Interviewer: The target is the DUF5666 domain-containing protein from Bacteria candidate phyla, and the binder is an antibody Fv with a heavy and a light chain.
Target sequence: MTNTDKWEKVEMAPTWDFEESSEMIGTFIITEDKVGPNESKMHTFDVEGSIFGVWGNTVLDDRLKQVQPGDKAKIVYVGLEKSEKSGREYKNFEVYRSKKIGKSDES
Starting heavy and light sequences: VH: QVQLQQSGPELVKPGASVKISCKASGYTFAFHSMNWVKQRPGQGLEWIGRILPIIDITNYSEKFKGKATLTADKSSSTAYMHLSSLTSVDSAVYFCARFVVAGFQPSAQSYWGQGTSVTVSS VL: DILLTQSPAILSVSPGERVSLSCRASQSVSNYLHWYQQRTNGSPRPLIKYASTLASGIPSRFSGSGSGTDFTLNINSVESEDIADYFCQQIYSLPYTFGAGTKLELK

The two are predicted to dock like this:
């Protein structure tokens, strides 16, 4: 029995390292749910023509709800913060969406 | 060792078409845009367009819409540019390039093919 | 489209001189401005990425500065091998654009 399959290595897209660069600007593509062992969301962006993933957390997921596929967005890591209720540290982010210039047509 | 290897020179008659290839190695082809750039003799660089193979998204400079068509074959890590209805102004060197992205790699840089000369002569 | 205006178009120098090449964008490109060197019959060679970061393998006599709309490439002591065309490129927004170039030549 001969195997004629052609095999290619499956590779993961890189994720953005906010410790190296606290600001990412890219075009939003898609969010994938339940990725990895912690079942986190993965938000995928086209950054300067290349694919990068951004791991979600409660803060970032909430802020990205208003970013639609095709929108240009900026994500800024602002640091670790401590919840006053739980005492746990979490990563905090600011998210900006590119403003559209011009009038919207009613239809 | 990122390498972009382009197909060889083309000599064609006006009205013909040509398809230029760019074979990539040394990186994960599907996750990075392949860009195409035109340079006429003694002239500057003109961006034609890009293709991002994993999601098959293309963007073209307006000047090249209807002239250039970009495709990619992920299994062979090869990008293609088809140029149609050739005239003398299409005589140029055409480069493929992967442009730099900041990402996580301070050593990341742009990579360019060797160029493909297209000559349109009557 | 973002227009990149390079000046001067031609610059004649002697070896050892310090030179500055200008690139001005018609609107802000933040630091998404790259510089290339191109020798006769060669492919573009990356020199400076993101306005001021030296590309791999580039001699330290090259440097870049600027942000927004005004950018400068410096060569602090020109060598004969530096005779080439120099182009700026923006990748801030589609369509990507190049400047028309500065030709560096010997006196």
């Amino acid at each position: 029995m001969t195997n004629t399959d052609k095999w290619e290595k499956v590779e993961m897209a890189p994720t953005w390292d906010f410790e190296e660069s606290s600001e990412m600007i890219g075009t939003f593509i898609i969010t994938e749910d339940k990725v990895g062992p912690n079942e986190s969301k993965m938000h995928t962006f086209d950054v300067e023509g290349s694919i990068f993933g951004v791991w979600g957390n409660t803060v970032l997921d909430d802020r990205l709800k208003q970013v639609q596929p095709g929108d240009k967005a900026k994500i800024v890591y602002v640091g670790l913060e401590k919840s006053e209720k739980s005492g746990r540290e979490y990563k905090n982010f600011e998210v900006y969406r590119s403003k559209k210039i011009g009038k919207s047509d009613e239809s | 060792q990122v390498q972009l290897q382009q197909s060889g020179p083309e000599l064609v008659k006006p009205g013909a078409s040509v398809k230029i290839s760019c074979k990539a190695s040394g990186y994960t082809f599907a996750f990075h845009s392949m860009n195409w750039v035109k340079q006429r003799p003694g002239q500057g660089l003109e961006w034609i367009g890009r293709i991002l193979p994993i999601i098959d998204i293309t963007n073209y400079s307006e000047k090249f819409k209807g002239k250039a068509t970009l495709t990619a074959d992920k299994s062979s890590s090869t990008a293609y540019m088809h140029l149609s209805s050739l005239t003398s102004v299409d005589s140029a060197v055409y480069f493929c390039a992967r442009f730099v992205v900041a990402g996580f790699q301070p050593s990341a840089q742009s990579y360019w093919g060797q160029g493909t000369s297209v000559t349109v002569s009557s | 489209d973002i227009l990149l205006t390079q000046s001067p178009a031609i610059l004649s120098v002697s070896p050892g001189e310090r030179v500055s090449l200008s690139c001005r964008a018609s609107q802000s490109v933040s630091n998404y401005l790259h510089w290339y060197q191109q020798r006769t019959n060669g492919s573009p060679r990356p020199l400076i990425k993101y306005a001021s970061t030296l590309a791999s393998g580039i001699p330290s006599r090259f440097s870049g500065s600027g942000s927004g709309t005004d950018f400068t490439l410096n060569i602090n002591s020109v060598e004969s091998e530096d005779i080439a065309d120099y182009f700026c490129q923006q990748i801030y927004s589609l369509p990507y654009t190049f400047g028309a170039g500065t030709k560096l030549e010997l006196k």
The structures and effects discussed here are what a structure prediction model expects, and real binding may be different. What does the heavy T28I/G103Q mutant do?

Designer: It is predicted to bind better than the starting design, so it becomes the parent sequence. Residues are numbered straight along each chain. Position 28 is in the first heavy binding loop, where T28 hydrogen-bonds to the target's E11; I28 rests against E11 instead. Position 103 is in the third heavy loop. G103 has no side chain and only grazes the target's W16 and F52, while Q103 lies against W16, D17 and F52 and hydrogen-bonds to the backbone of D17. The new side chain probably helps by filling space that glycine leaves open, but the two edits come together and can't be credited separately.

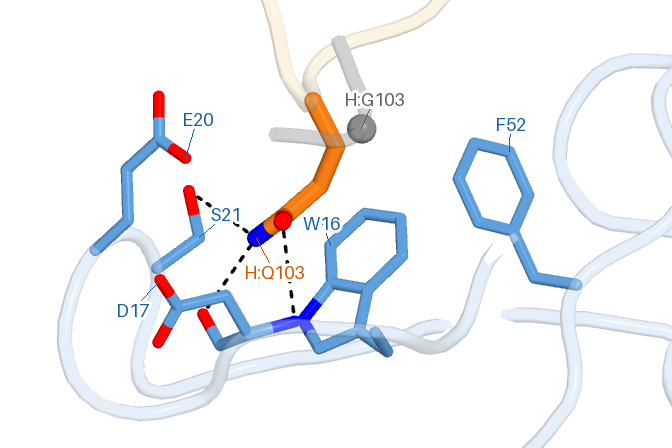
Heavy G103Q beside the target's W16, D17 and F52, with the old side chain in gray, the new one in orange and the target's residues in blue. The close-ups each come from a single predicted structure, whose polar contacts are dashed; the text goes by what most predictions agree on, which may be fewer bonds.

Interviewer: Next is heavy S33N/R50S, with one edit in the first heavy loop and one in the second. How does it compare?

Designer: The model expects it to bind worse, and the parent sequence stays. In the parent, S33 bonds to the target's G49 through both its backbone and its side chain, and R50 forms a salt bridge with the target's D46. N33 keeps only the backbone bond and some contact with G49, while S50 has no steady partner. The whole pose also shifts, so that Q105 takes over contacts near W16 and D17. A likely reason for the loss is that serine has no charge to offer D46, though S33N may contribute.

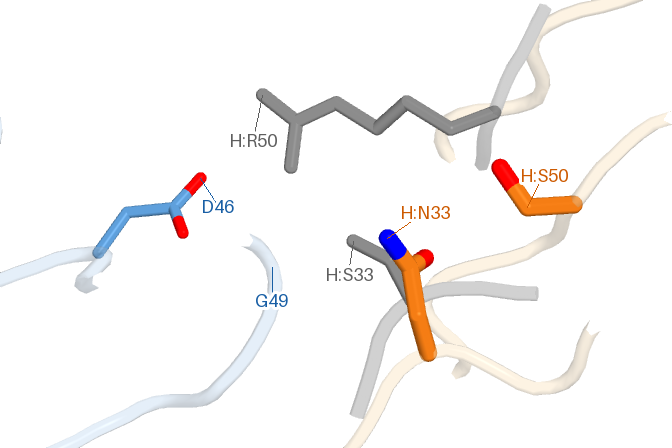
Heavy S33N and R50S beside the target's D46 and G49.

Interviewer: What about heavy Q103H/F104K, two neighbours in the third heavy loop?

Designer: This mutant is less likely to bind, by the model, so the parent sequence is unchanged. Q103 loses its bond to the D17 backbone when it becomes histidine, and H103 touches only W16. F104 sits against the target's P14, T15, W16 and F52, whereas K104 merely brushes E20. Charged lysine is probably a poor substitute for phenylalanine beside such largely nonpolar neighbours. Which edit costs more is unclear.

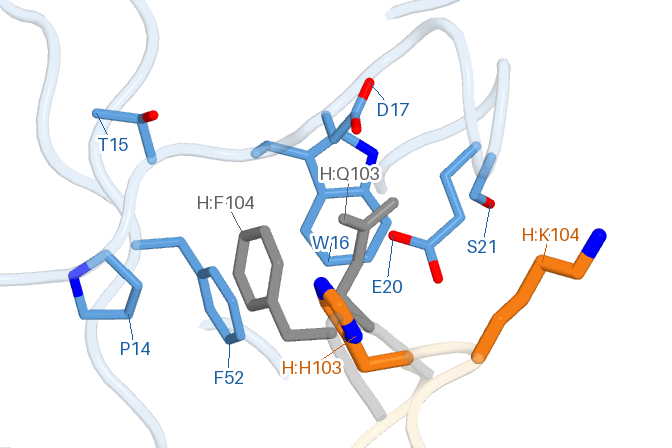
Heavy Q103H and F104K beside the target's P14, W16, D17 and F52.

Interviewer: Now heavy S33N again, this time with light Y32S, in the first light loop. What happens?

Designer: Predicted binding gets much worse, and the edits are dropped. In the parent, S33 bonds to G49 and light Y32 lies against the target's E48. For the mutant the model settles on no reliable complex, so there are no new contacts to compare. Serine is far smaller than tyrosine and would probably cover E48 less well, but the cause can't be pinned to either edit.

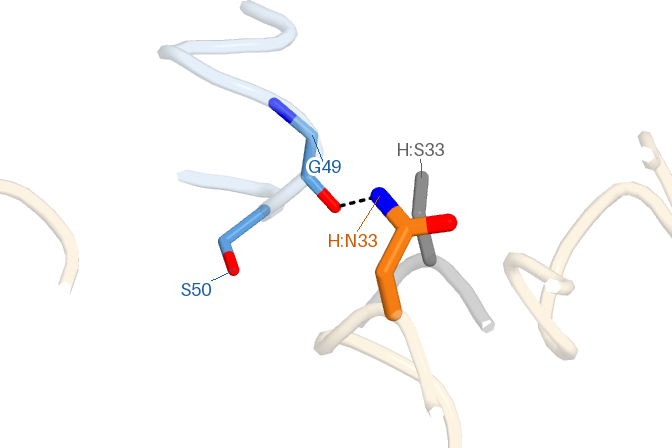
Heavy S33N beside the target's G49 and S50.

Interviewer: And heavy S33F/L52Y, which puts an aromatic ring in each of the first two heavy loops?

Designer: Much worse, according to the model, so the parent sequence carries on. S33 has its bonds to G49, and L52 rests on the target's D46 and I51. Once both are replaced, the model finds no dependable placement. Phenylalanine is much bulkier than serine, and crowding against G49 is a plausible reason, but L52Y could be as much to blame.

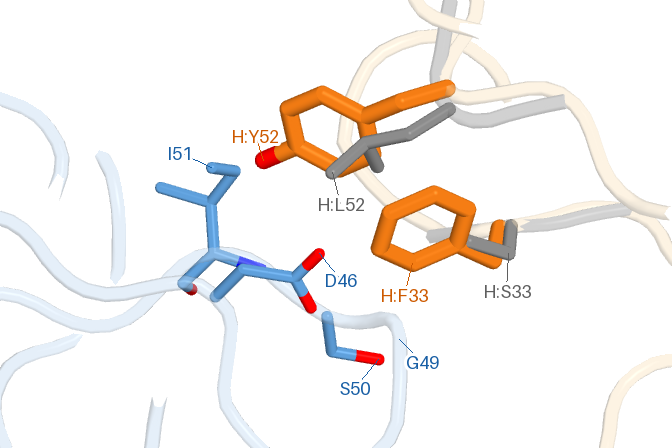
Heavy S33F and L52Y laid onto the earlier design's pose, beside the target's D46, G49 and I51.

Interviewer: Heavy A102R is a single edit in the third heavy loop. How does it fare?

Designer: It is predicted to bind better and becomes the new parent sequence. Since nothing else changes, the gain belongs to this edit. The contacts explain only part of it: A102 lightly touches the target's W16 and E48, and R102 touches those plus E20 and S21, still lightly. Its neighbour Q103 also gains contact with E20. Positive arginine near the acidic E20 and E48 is a reasonable explanation.

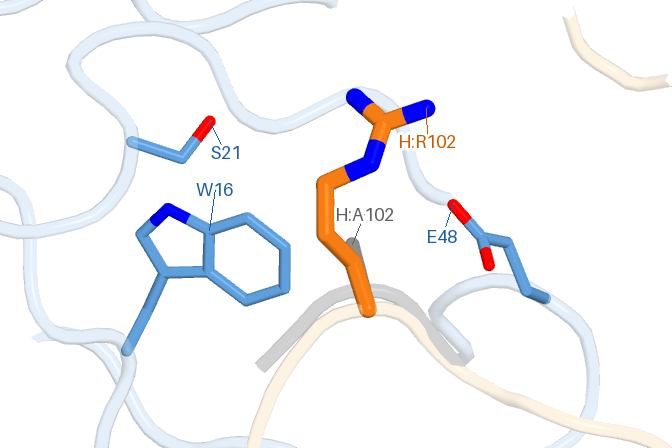
Heavy A102R beside the target's W16, S21 and E48.

Interviewer: Then heavy F31M/light Y32N, with an edit in the first loop of each chain?

Designer: The model ranks this mutant worse, and the parent sequence stays. M31 keeps every listed contact of F31: E11, M12, A13 and I51, plus the backbone bond to I51. Light N32 swaps tyrosine's broad contact with E48 for a hydrogen bond, and heavy L52 loses its contact with D46. The contacts alone don't settle the result. Losing two aromatic rings may matter, but the edits aren't separated.

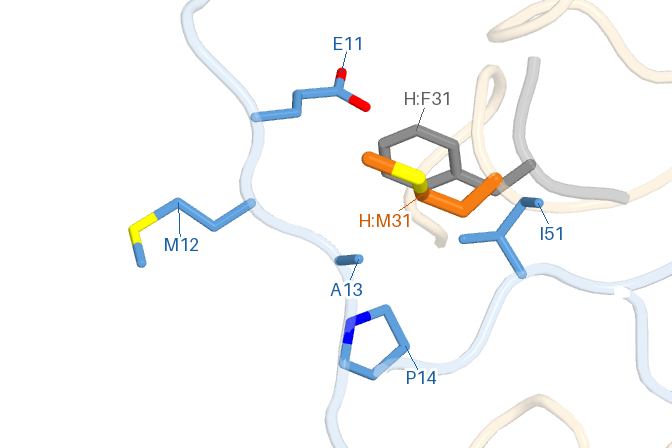
Heavy F31M beside the target's E11, M12, A13 and I51.

Interviewer: What does heavy I28Q/F104G do, in the first and third heavy loops?

Designer: Predicted binding improves, and this mutant is the new parent sequence. I28 leans on E11, while the side chain of Q28 hydrogen-bonds to the backbone of the target's M12. By this stage F104 only skims F52, so glycine gives up little there. The gain comes even though L52 loses contact with D46 and I55 with I29. Glutamine's ability to hydrogen-bond probably suits this polar edge, but the share due to F104G is unknown.

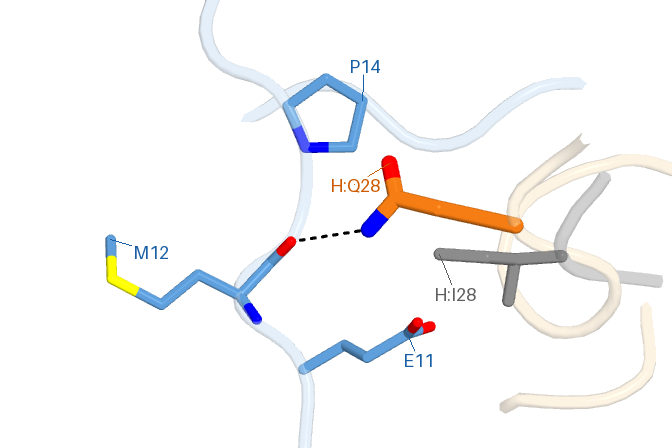
Heavy I28Q beside the target's E11, M12 and P14.

Interviewer: How about heavy R50K/light L94I, in the second heavy loop and the third light loop?

Designer: It is much less likely to bind, by the model, and the parent sequence is kept. R50 holds D46 in a salt bridge. K50 is also positive, yet it loses that bridge and only grazes G49. Light position 94 has no steady target contact before or after. The lost bridge is therefore the likelier cause, and it seems that charge alone isn't enough; lysine's different shape may not serve here.

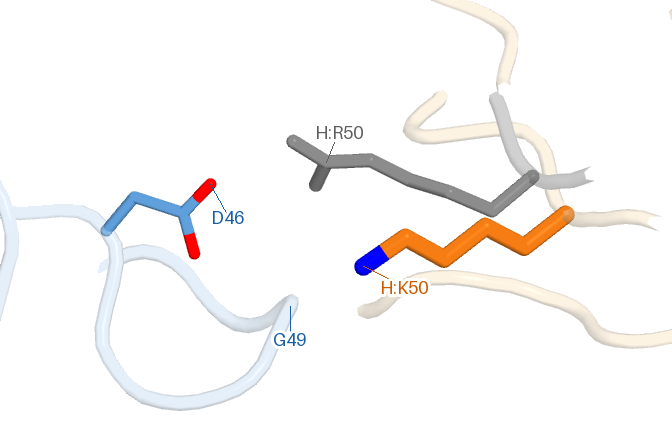
Heavy R50K beside the target's D46 and G49.

Interviewer: Heavy S33N appears once more, now with light Y32F. What is the outcome?

Designer: Binding is predicted to be far worse, so neither edit goes forward. The parent has S33 bonded to G49 and light Y32 against E48, and the model can't place the mutant with any certainty. Light Y32F is a small change that keeps the ring and removes only a hydroxyl. That makes the larger N33 a suspect, but not a proven one.

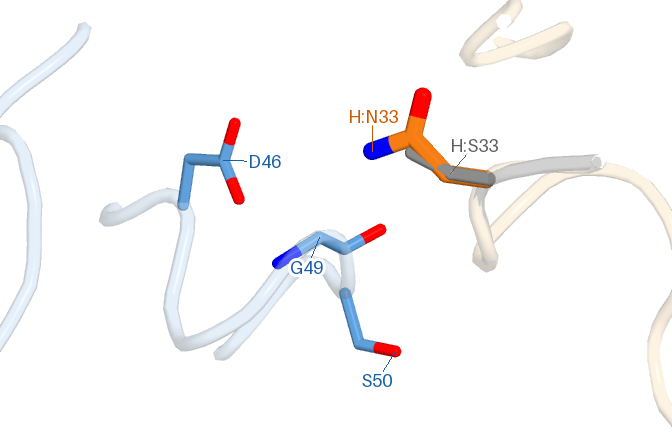
Heavy S33N laid onto the earlier design's pose, beside the target's D46, G49 and S50.

Interviewer: And heavy F31I/T58I, in the first and second heavy loops?

Designer: The model expects much worse binding, and the parent sequence holds. F31 covers E11, M12, A13, P14 and I51. I31 keeps A13, I51 and the backbone bond to I51, but no longer reaches the other three. Q28 also loses its bond to the M12 backbone. Position 58 has no steady target contact either way, so the smaller side chain at 31 is the likelier reason.

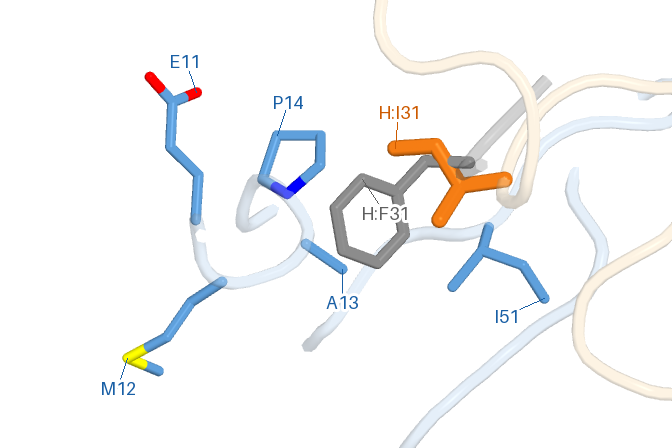
Heavy F31I beside the target's E11, M12, P14 and I51.

Interviewer: What follows from heavy V100A/Q103G, both in the third heavy loop?

Designer: This mutant is predicted to bind worse, so the parent sequence stays in place. V100 and A100 both touch E48 only lightly. Q103 contacts W16, D17 and E20 and bonds to the D17 backbone; G103 keeps just faint contact and loses the bond. R102 also gives up a salt bridge with E48. Removing the glutamine side chain is the likelier cause, though V100A isn't ruled out.

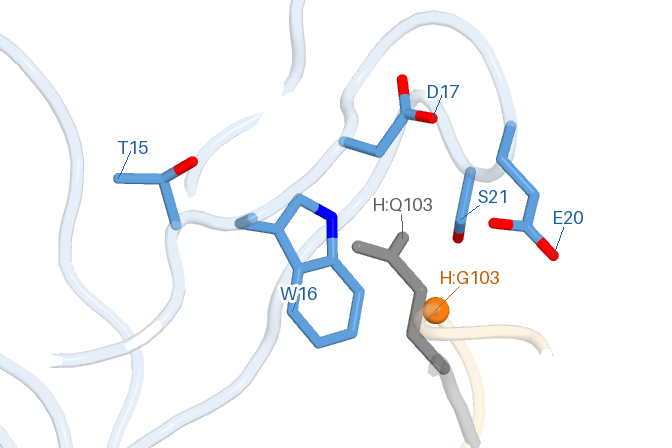
Heavy Q103G beside the target's W16, D17 and E20.

Interviewer: Next, heavy R50Q/light P95V, in the second heavy loop and the third light loop?

Designer: Much worse again in the prediction, and the edits are discarded. R50 bridges to D46 in the parent, while light P95 has no steady contact with the target. No trustworthy pose emerges for the mutant. Glutamine is polar but uncharged, so it can't form that salt bridge, which probably explains much of the loss.

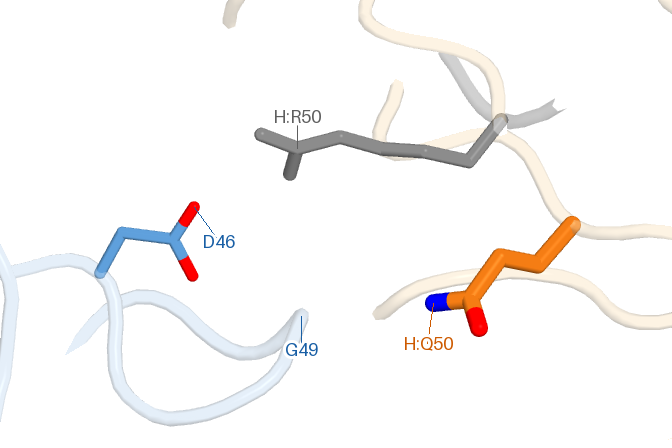
Heavy R50Q beside the target's D46 and G49.

Interviewer: What about heavy A30K/S33A, two edits in the first heavy loop?

Designer: The model favors this mutant over its parent, and it becomes the new parent sequence. A30 has no steady contact, whereas K30 hydrogen-bonds to the backbone of the target's K9 and lies along E11. A33 loses serine's side-chain bond but keeps the backbone bond and the close fit to G49. Q28 now touches E11 as well, and I55 regains I29, while R102 loses a backbone bond to E48. Lysine's positive charge near E11 is a likely help, but the edits aren't tested apart.

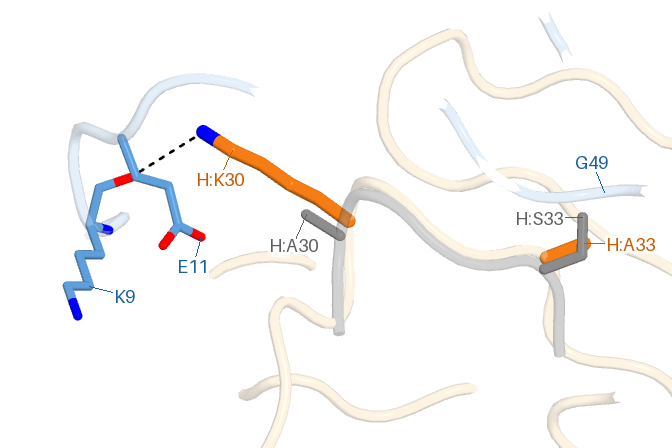
Heavy A30K and S33A beside the target's K9, E11 and G49.

Interviewer: Heavy Q28I/V101A returns isoleucine to position 28 and trims a side chain in the third heavy loop. What is predicted?

Designer: Worse binding, so the parent sequence remains. Q28 hydrogen-bonds to E11 and to the M12 backbone; I28 can only rest against E11. V101 sits on the target's F52, and the smaller A101 makes only slight contact nearby. K30 also loses its bond to K9, and H32 its contact with S50. Lost hydrogen bonding and lost nonpolar surface both fit the result.

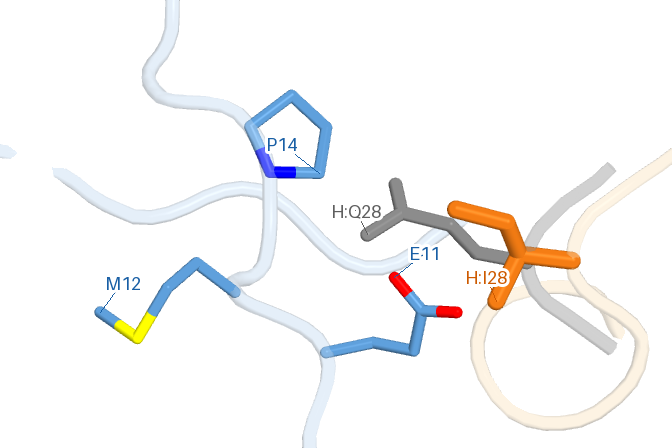
Heavy Q28I beside the target's E11 and M12.

Interviewer: And heavy H32A/V101Y, in the first and third heavy loops?

Designer: It is far less likely to bind, by the model, and the parent sequence stands. H32 hydrogen-bonds to the target's S50, and A32 can't replace that bond. Y101 does touch both S50 and F52, and K30 gains a salt bridge with E8, but these gains don't rescue the mutant. The missing histidine bond is a plausible cause; the bulk of Y101 may be another.

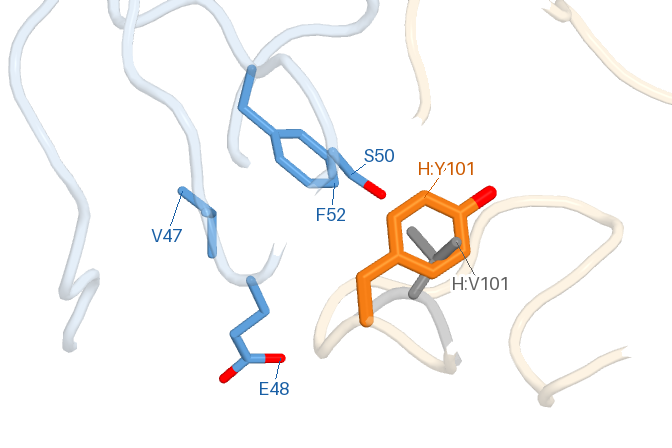
Heavy V101Y beside the target's E48, S50 and F52.

Interviewer: Which design is the overall best, then?

Designer: The heavy A30K/S33A mutant, which is predicted to bind far better than the starting design. It differs from the start by T28Q, A30K, S33A, A102R, G103Q and F104G, all in the heavy chain.
Final heavy and light sequences: VH: QVQLQQSGPELVKPGASVKISCKASGYQFKFHAMNWVKQRPGQGLEWIGRILPIIDITNYSEKFKGKATLTADKSSSTAYMHLSSLTSVDSAVYFCARFVVRQGQPSAQSYWGQGTSVTVSS VL: DILLTQSPAILSVSPGERVSLSCRASQSVSNYLHWYQQRTNGSPRPLIKYASTLASGIPSRFSGSGSGTDFTLNINSVESEDIADYFCQQIYSLPYTFGAGTKLELK

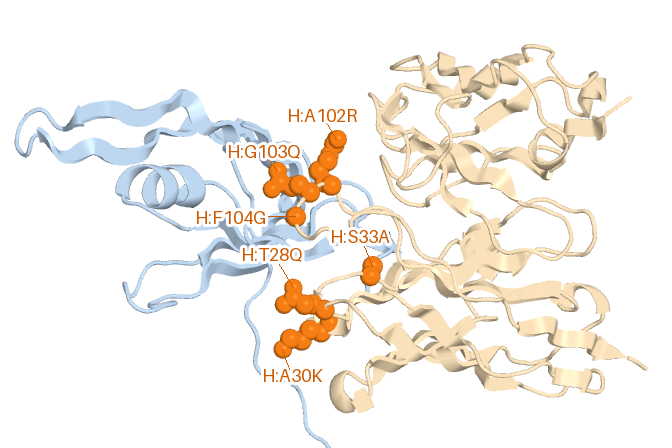
The whole final complex, with the target in pale blue, the binder in pale orange and the side chains that differ from the start as orange spheres.

Interviewer: What does this target want from a binder?

Designer: The predictions favor a heavy chain that carries most of the interface. At heavy 50 they favor arginine, bridged to D46: serine, lysine and glutamine all do worse, each alongside another edit. At 31 they favor phenylalanine over methionine or isoleucine, set among M12, A13, P14 and I51. Position 33 seems to want a small side chain against G49, as serine or alanine; asparagine and phenylalanine appear only in losing mutants.

Around the acidic residues, polar or positive side chains do well: glutamine at 28 for E11 and M12, lysine at 30 near E11, and arginine at 102 near E20 and E48. Only the arginine is tested alone. At 103, glutamine reaches W16 and D17 better than glycine or histidine does. Glycine is tolerated at 104, where lysine appears in a losing mutant.

Histidine at 32 and valine at 101 look worth keeping, for S50 and F52, though their replacements are tested only in pairs. In the light chain, Y32 covers E48, and every mutant that changes it does worse, always with a heavy edit alongside. The things to avoid are losing the charge pair at D46, crowding G49 and stripping side chains away from W16 and D17.